# Questions about a minibinder for the YlbF family regulator from Coprobacillaceae

Target, YlbF family regulator: MNEKIDNLVCAIKEDQRYINFIEASKLLEREDVHQLLIQYQTVLSKLNELKQFDQYIDNSKIRKELKDIKMQMASDDIIQNYYQCYHELNDLLAHVTHIVFNGISDSLDMTGINL

Starting minibinder: SEDRIEEALAALPEALDDLARKSPEAARRFLIRFLAQLAPLFEEPRKPFEFPFGDDGDDVPPPPPHYDTLRRMLAKLMSSGPSGPSPSPFSDDD

This is the structural model for those sequences.
Amino acid sequence: MNEKIDNLVCAIKEDQRYINFIEASKLLEREDVHQLLIQYQTVLSKLNELKQFDQYIDNSKIRKELKDIKMQMASDDIIQNYYQCYHELNDLLAHVTHIVFNGISDSLDMTGINL
Amino acid sequence: SEDRIEEALAALPEALDDLARKSPEAARRFLIRFLAQLAPLFEEPRKPFEFPFGDDGDDVPPPPPHYDTLRRMLAKLMSSGPSGPSPSPFSDDD
């Protein structure tokens, strides 16, 4: 059994989807990309703070700013490649855990664990 | 590659189900080790960066990262074992 875990972990680490995600994550550290992501988080945080006062505050300016930043992110190849690689790796790992847990869920009490 | 992962997965579910029927505690220990080895593969460099929401009227929260799902599974397995929880159920086993 332990050898089977080691083989699976080794196979995942050598899989192109894992390698692509690691490389895409490194590319997000480029200064211009990193600053755009920080700007997005800053504006999103402002909007989330102001949402509790929606009845009293016009948020249209901040919502427009957020939309403009999202458009810049949508046109940035490094950011879009990161999200694509993340989704592919996440799907792989969800598949792996689903197969493993589906094989034993009836034999153990796995109630409340979502796959 | 894909073939290597599917080969590694091919006999795992049946072997685990057989183990769980013979010794539920042994199967539980195996799952704890399995999740503990998977979790480091999913360290997310994007933790300060949330996923962008969709266009205005269609904002749907993204699904939680699979790493968070693995952490919940690990915590549940550790707390529900027949040997009972350790005094520090959230500590690493390093």
């Amino acid at each position: 059994m332990n050898e089977k875990i080691d083989n699976l972990v080794c196979a995942i680490k050598e899989d192109q989807r894992y390698i692509n995600f690691i490389e895409a994550s490194k590319l997000l550290e480029r200064e211009d990309v990193h600053q755009l992501l920080i700007q997005y988080q800053t504006v999103l945080s402002k909007l989330n703070e102001l949402k509790q006062f929606d009845q009293y505050i016009d948020n249209s300016k901040i919502r427009k700013e957020l939309k403009d930043i999202k458009m810049q992110m949508a046109s940035d190849d490094i950011i879009q490649n990161y999200y694509q690689c993340y989704h592919e790796l996440n799907d792989l790992l969800a598949h792996v855990t689903h197969i493993v847990f589906n094989g034993i869920s009836d034999s153990l009490d796995m109630t409340g664990i979502n796959l | 590659s894909e073939d290597r992962i599917e080969e590694a997965l091919a006999a795992l579910p049946e072997a685990l189900d057989d183990l769980a029927r013979k010794s539920p505690e042994a199967a539980r220990r195996f799952l704890i080790r399995f999740l503990a080895q998977l979790a480091p593969l999913f360290e997310e460099p994007r933790k300060p960066f949330e996923f962008p929401f969709g266009d205005d009227g269609d904002d749907v929260p993204p699904p939680p990262p699979h790493y968070d799902t693995l952490r919940r599974m690990l915590a549940k397995l550790m707390s529900s074992g027949p040997s009972g929880p350790s005094p520090s159920p959230f500590s690493d086993d390093d």

All structures and binding outcomes here come from computer models; none has been measured in the laboratory.

## 1. p.Ala8Leu + p.Ala11Leu

Could p.Ala8Leu + p.Ala11Leu, two mutations in the binder's first helix, weaken the interaction with the target?

Unlikely; predicted binding stays about the same, and the starting design remains the parent sequence. Binder Ala8 rests against the target's Leu8. Its leucine replacement keeps that contact and adds the target's Asn7. Binder Ala11 only brushes the target's Lys4, and Leu11 finds no lasting partner at all. A larger greasy side chain probably helps only where the target offers a surface to cover, and here just one of the two finds a little more.

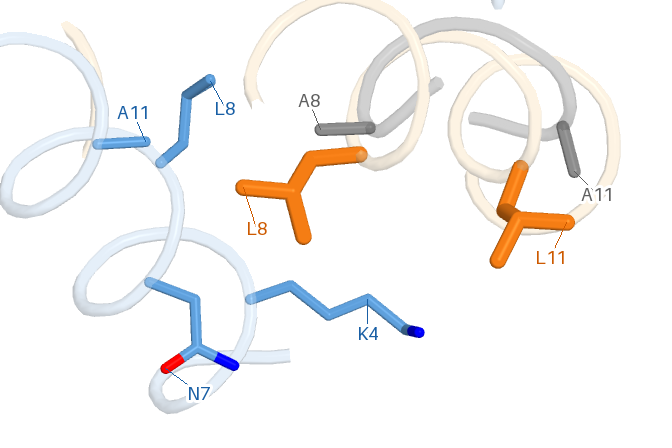
Close-up of p.Ala8Leu + p.Ala11Leu, with the old side chains in gray, the new ones in orange and the target's Lys4, Asn7, Leu8 and Ala11 in blue. Throughout, dashed lines are the polar contacts of just the one model drawn; the text counts only contacts that most of the models share.

## 2. p.Pro13Val + p.Pro52Ala

Should p.Pro13Val + p.Pro52Ala, one mutation in helix 1 and one in helix 2, go into the affinity-maturation round?

Yes; the pair is predicted to improve binding, and this variant becomes the parent sequence. Pro13 touches the target's Ile99, while Val13 reaches Ile99, Val100 and Gly103. At position 52, proline packs on the target's Tyr40; alanine instead makes a hydrogen bond to Tyr40 through its backbone. Proline has no backbone N-H to offer, so removing it may allow bonding that was unavailable before. The mutations are modelled together, so neither can claim the gain alone.

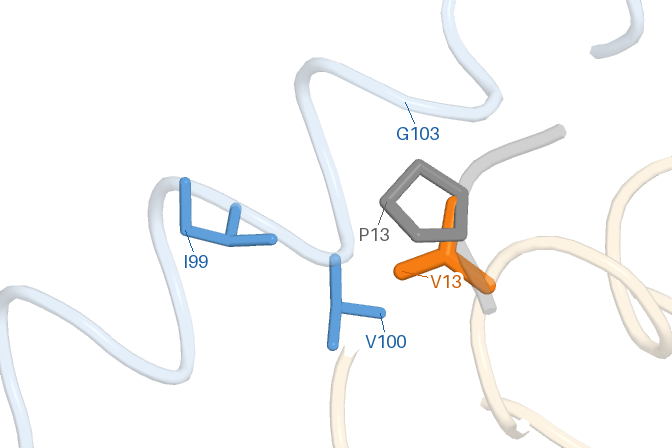
Close-up of p.Pro13Val beside the target's Ile99, Val100 and Gly103.

## 3. p.Ala15Glu + p.Pro48His

Could you describe how the p.Ala15Glu + p.Pro48His variant fares against the target compared with the parent sequence? Position 15 is in helix 1 and position 48 in helix 2.

It is predicted to fare better, and it becomes the new parent sequence. Ala15 makes small contacts with the target's Met1 and Lys4. Glu15 gives up Met1 but stays against Lys4 and forms a salt bridge with it. Pro48 barely meets the target's Leu28 and Tyr82, whereas His48 packs on Tyr82. Opposite charges at Lys4 and an aromatic ring beside Tyr82 are both plausible contributors, though the pair does not show which matters more.

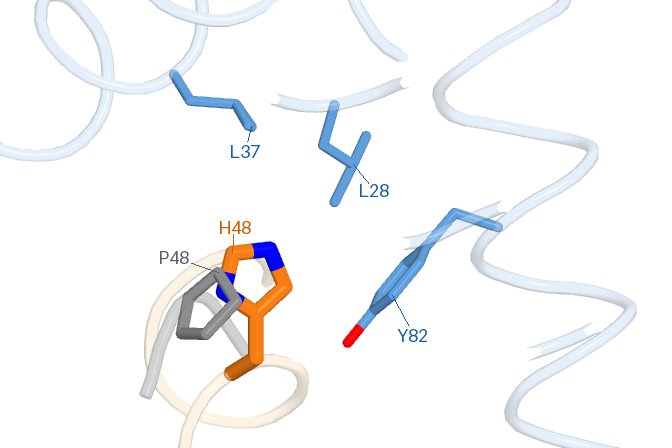
Close-up of p.Pro48His beside the target's Leu28, Leu37 and Tyr82.

## 4. p.Glu2Arg + p.Asp17Ser

Is binding lost with p.Glu2Arg + p.Asp17Ser, both in helix 1?

No, predicted binding is preserved, at about the same level, so the parent sequence does not change. Glu2 lies only lightly against the target's Asp15 and Arg17, and Arg2 has no stable contact. Asp17 grazes the target's Gly103 and Ile104, and Ser17 does the same. Both mutations remove a negative charge, but neither original side chain has a firm hold on the target, which probably explains why so little changes.

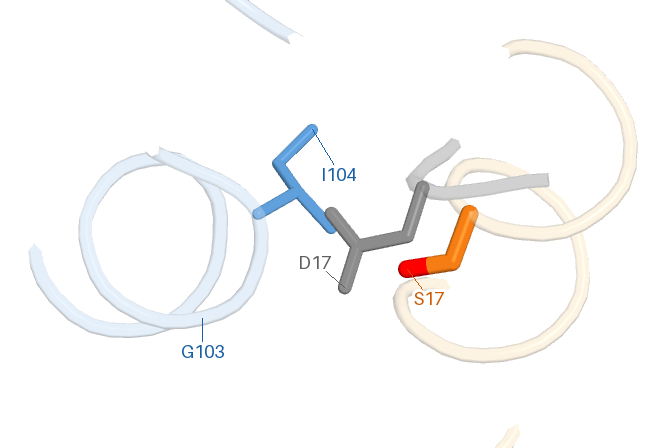
Close-up of p.Asp17Ser beside the target's Gly103 and Ile104.

## 5. p.Asp55Glu + p.Leu70Ile

What is the effect of p.Asp55Glu + p.Leu70Ile on binding to the target? Position 55 is in the loop after helix 2, and position 70 is in helix 3.

Neutral, by prediction, and the parent sequence is kept. Asp55 has a faint contact with the target's Leu44, which Glu55 does not retain. Leu70 packs on the target's Leu93 and Thr97; Ile70 holds on to Thr97 only. Isoleucine is as greasy as leucine but differently branched, so it may still serve this patch while covering it a little differently.

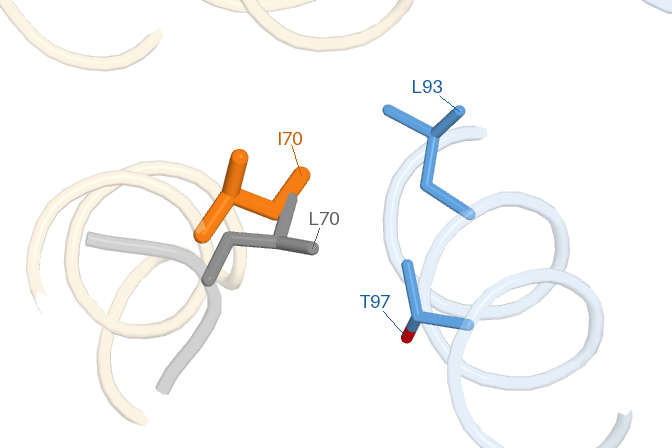
Close-up of p.Leu70Ile beside the target's Leu93 and Thr97.

## 6. p.Val13Met + p.Phe49Met

In a hypothetical where the parent sequence acquires p.Val13Met + p.Phe49Met, which direction would binding move? The first mutation is in helix 1, the second in helix 2.

Probably nowhere; the prediction is about equal, and the parent sequence stands. Val13 packs on the target's Val100, and the longer Met13 covers Val100 and Gly103. Phe49 packs on the target's Tyr86, but Met49 leaves that ring without settling elsewhere on the target. A modest gain at one site may offset the loss of an aromatic contact at the other, though the paired result cannot prove it.

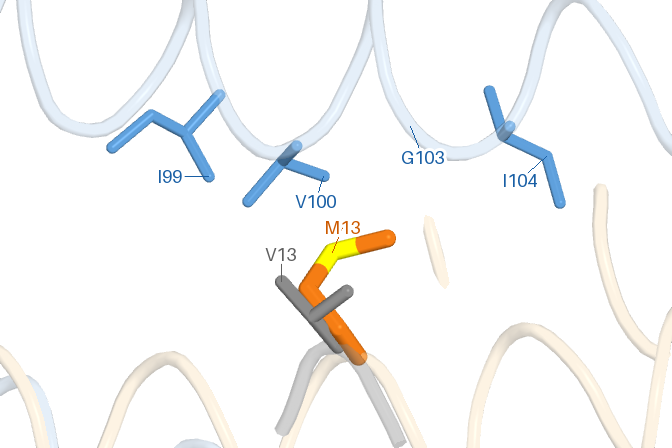
Close-up of p.Val13Met beside the target's Ile99, Val100, Gly103 and Ile104.

## 7. p.Leu41Met + p.Leu70Ile

Could p.Leu41Met + p.Leu70Ile, in helices 2 and 3, strengthen the interaction with the target?

Unlikely; it should stay similar, according to the model, and the parent sequence is unchanged. Leu41 packs on the target's Val9, Ile12 and Lys13. Met41 keeps all three and adds Tyr18. Leu70 touches the target's Leu93 and Thr97, while Ile70 this time keeps Leu93 rather than Thr97. These are swaps among greasy side chains of similar size, so the surfaces probably remain about as well covered as before.

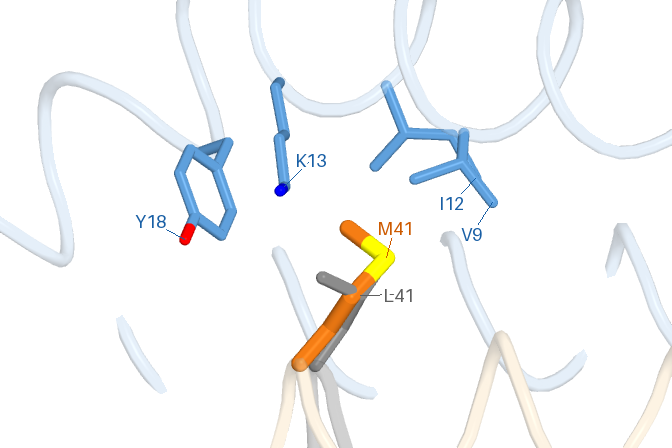
Close-up of p.Leu41Met beside the target's Val9, Ile12, Lys13 and Tyr18.

## 8. p.Phe53Asp + p.Leu70Val

Should p.Phe53Asp + p.Leu70Val go into the affinity-maturation round? Position 53 is in the loop after helix 2, and position 70 is in helix 3.

Optional; predicted binding seems unaffected, and the parent sequence carries on. Phe53 packs on the target's Met73, Ile79 and Tyr83, all of which Asp53 abandons. Leu70 lies against the target's Leu93 and Thr97, while the shorter Val70 only grazes Thr97. Both sites lose greasy contact, so a decline would be easy to expect. The listed contacts do not explain why none is predicted.

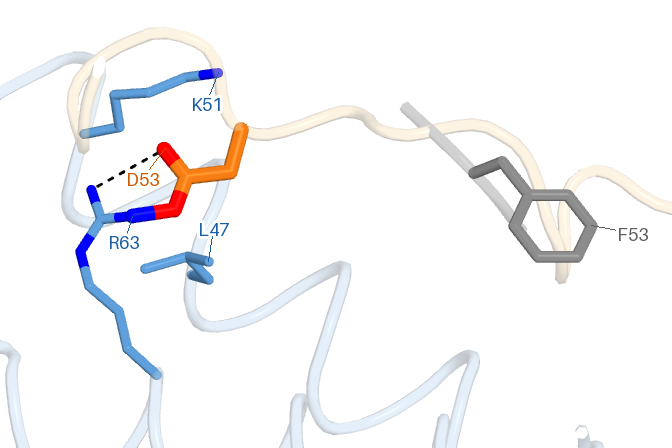
Close-up of p.Phe53Asp with the old binder laid onto the new pose, showing the target's Leu47, Lys51 and Arg63.

## 9. p.Glu15Tyr + p.Ala52Met

How does the p.Glu15Tyr + p.Ala52Met variant fare against the target compared with the parent sequence? The mutations are in helices 1 and 2.

It is predicted to fare about equally, so the parent sequence keeps Glu15 and Ala52. Glu15 packs on the target's Lys4 and forms a salt bridge with it; Tyr15 still packs there but has no negative charge to pair with the lysine. Ala52 lightly touches the target's Leu37, Tyr40 and Met73. Met52 packs on Leu28, and its backbone hydrogen-bonds to Gln41. New contact at position 52 may compensate for the lost salt bridge.

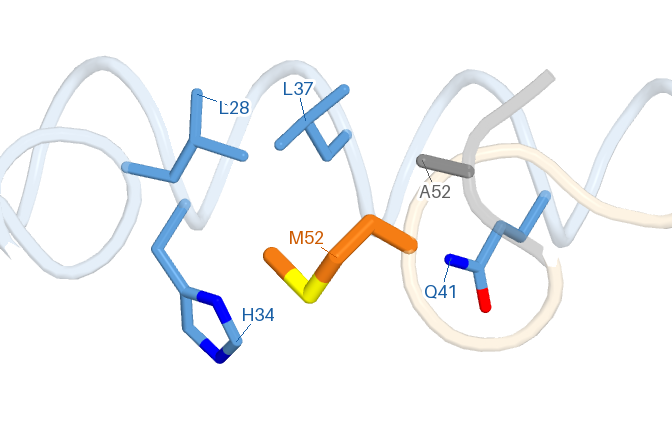
Close-up of p.Ala52Met with the old binder laid onto the new pose, showing the target's Leu28, His34, Leu37 and Gln41.

## 10. p.Pro61Phe + p.His66Glu

Is binding lost with p.Pro61Phe + p.His66Glu, the first in the loop before helix 3 and the second in that helix?

No, it is predicted to be preserved at about the same level, with the parent sequence retained. Pro61 has no lasting contact, while Phe61 packs on the target's Met73, Ala74, Ile79 and Tyr83. His66 packs on the target's Leu93 and Ala94 and hydrogen-bonds to Thr97. Glu66 keeps only Ala94 and sits near Asp91, another negative charge. The new aromatic contact may balance a poorer fit at position 66.

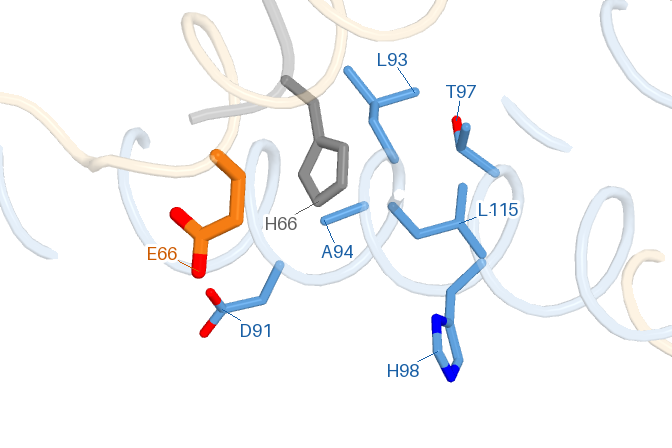
Close-up of p.His66Glu beside the target's Asp91, Leu93, Ala94, Thr97, His98 and Leu115.

## 11. p.Ala52Pro + p.Met73Arg

What is the effect of p.Ala52Pro + p.Met73Arg on binding to the target? These mutations are in helices 2 and 3.

Neutral, the model suggests, and the parent sequence stays in place. Ala52 barely meets the target's Leu37, Tyr40 and Met73; Pro52 packs on Tyr40. The binder's own Met73 covers the target's Phe101, Met110, Ile113 and Leu115, while Arg73 keeps only Phe101. Arginine is charged and suits a greasy surface less well, yet no loss is predicted, and the contacts do not settle why.

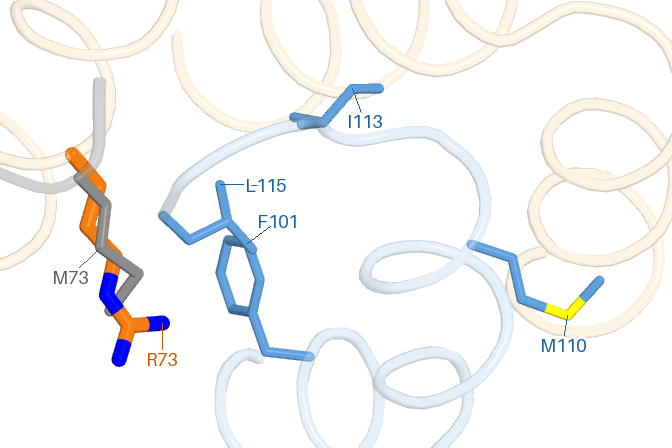
Close-up of p.Met73Arg beside the target's Phe101, Met110, Ile113 and Leu115.

## 12. p.Arg72Lys + p.Lys76Phe

Suppose the parent sequence acquires p.Arg72Lys + p.Lys76Phe, both in helix 3. Which direction would binding move?

Probably nowhere; predicted binding is about flat, and the parent sequence is not replaced. Neither Arg72 nor Lys72 has a steady target contact, and the positive charge is kept. Lys76 packs on the target's Ile113 and its side chain hydrogen-bonds to the backbone of Thr111. Phe76 still packs on Ile113 but cannot make that bond with its side chain. Keeping the greasy contact may be enough to hold binding level.

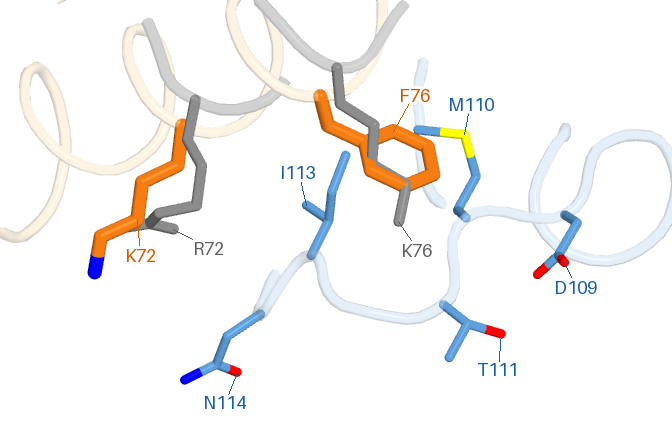
Close-up of p.Arg72Lys + p.Lys76Phe beside the target's Asp109, Met110, Thr111, Ile113 and Asn114.

## 13. p.Pro45Leu + p.Pro64Leu

Could p.Pro45Leu + p.Pro64Leu, in helices 2 and 3, weaken the interaction with the target?

Unlikely; it should strengthen it, according to the prediction, and this variant becomes the parent sequence. Pro45 packs on the target's Phe21 and Tyr86. Leu45 keeps both and extends to Leu89 and Asn90. Pro64 lightly touches Tyr86 and Asn90, while Leu64 has no steady contact. The longer, flexible leucine at position 45 plausibly covers more of this greasy patch, but the two mutations are not tested apart.

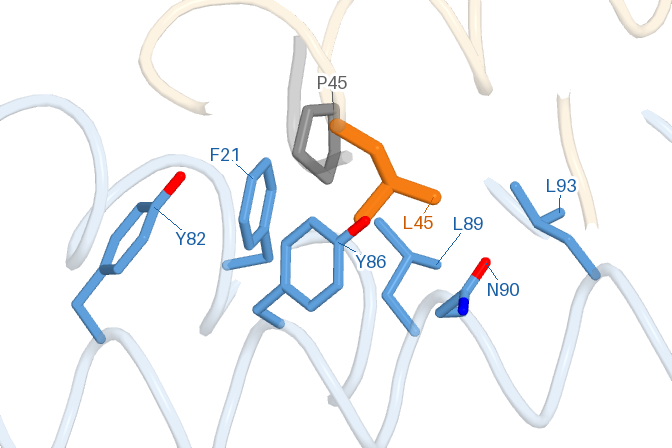
Close-up of p.Pro45Leu beside the target's Phe21, Tyr82, Tyr86, Leu89, Asn90 and Leu93.

## 14. p.Met73Ile + p.Leu74Arg

Should p.Met73Ile + p.Leu74Arg, neighbors in helix 3, go into the affinity-maturation round?

Optional; binding is predicted to be about unchanged, and the parent sequence remains. Met73 packs on the target's Phe101, Ile113 and Leu115, and Ile73 keeps all three. Position 74 has no steady target contact with either leucine or arginine. One greasy side chain replaces another at the interface, while the change in charge falls where the target is not firmly engaged, so a flat result seems reasonable.

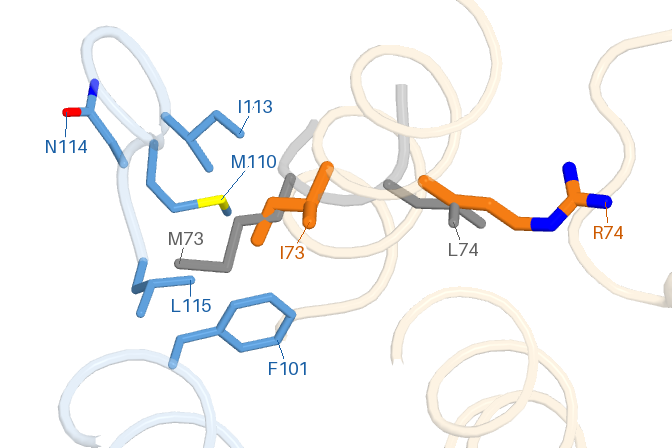
Close-up of p.Met73Ile + p.Leu74Arg beside the target's Phe101, Met110, Ile113, Asn114 and Leu115.

## 15. p.Ile5Ala + p.Pro63Ala

Could you describe how the p.Ile5Ala + p.Pro63Ala variant fares against the target compared with the parent sequence? Position 5 is in helix 1 and position 63 in the loop before helix 3.

It is predicted to fare worse, so the parent sequence keeps Ile5 and Pro63. Ile5 packs on the target's Ala11, Ile12, Asp15 and Leu92. Ala5 loses Leu92 and only skims the others, along with Leu8. Pro63 packs on the target's Tyr86, which Ala63 barely reaches. Both mutations shorten a side chain that fills space against the target, and that shared loss of contact is the likely reason, with the shares unknown.

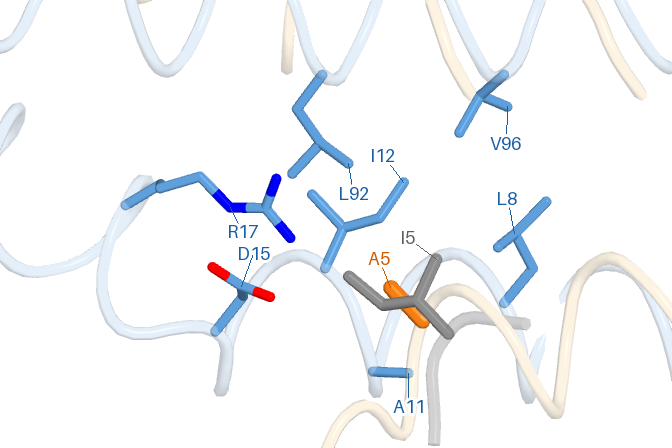
Close-up of p.Ile5Ala beside the target's Leu8, Ala11, Ile12, Asp15, Arg17, Leu92 and Val96.

## 16. p.Arg28Tyr + p.Leu41Phe

Is binding lost with p.Arg28Tyr + p.Leu41Phe, both in helix 2?

No, it is preserved in the model at about the same level, and the parent sequence again stays as it is. Arg28 has no steady partner, while Tyr28 packs on the target's Leu108. Leu41 packs on the target's Ile12, Lys13, Tyr18 and Leu93; Phe41 keeps them all and adds Val9. Leucine probably already covers this patch well enough that a larger ring brings little further benefit.

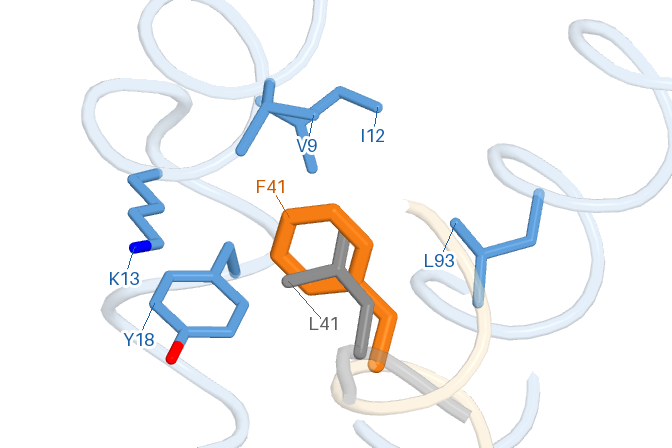
Close-up of p.Leu41Phe beside the target's Val9, Ile12, Lys13, Tyr18 and Leu93.

## The design that emerges

Which sequence is the overall best? It is the variant from question 13, which combines p.Pro13Val + p.Ala15Glu + p.Pro45Leu + p.Pro48His + p.Pro52Ala + p.Pro64Leu. Its predicted binding is far better than that of the starting design.

Final minibinder: SEDRIEEALAALVEELDDLARKSPEAARRFLIRFLAQLAPLFEELRKHFEFAFGDDGDDVPPPLPHYDTLRRMLAKLMSSGPSGPSPSPFSDDD

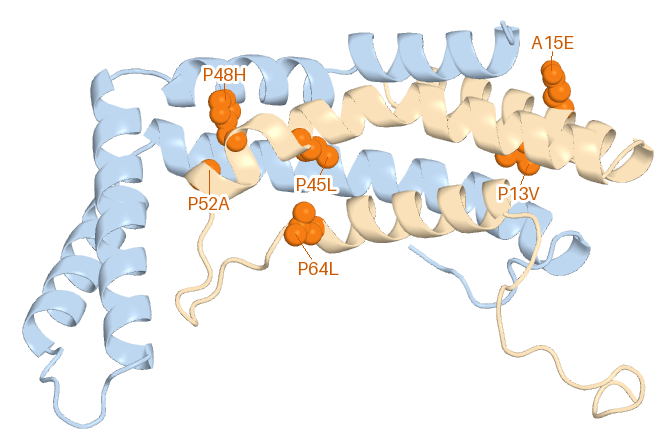
The whole final complex, with the target in pale blue, the binder in pale orange and the side chains that differ from the start as orange spheres.

## What does this target want from a binder?

The predictions favor greasy side chains along helix 1. Ile5 deserves protection: trimming it together with Pro63 gives the one predicted decline. Val13 suits the surface around the target's Val100, and methionine is tolerated there. Glu15 can pair with the target's Lys4, though tyrosine also holds level when Ala52 becomes methionine.

On helix 2, Leu45 fits the patch formed by the target's Phe21, Tyr86 and Leu89, and His48 meets Tyr82. Both arrive in improved pairs, so their separate worth remains open. Position 41 accepts leucine, methionine or phenylalanine.

On helix 3, position 70 accepts leucine, isoleucine or valine, and position 73 accepts methionine or isoleucine. Even arginine at 73 or glutamate at 66 shows no predicted loss in its pair, so contacts there look helpful rather than proven essential.

What is best avoided is shortening side chains that already fill the interface, as at positions 5 and 63. Nor should extra contact be taken as a promise of tighter binding: several variants gain some and are still predicted to stay level.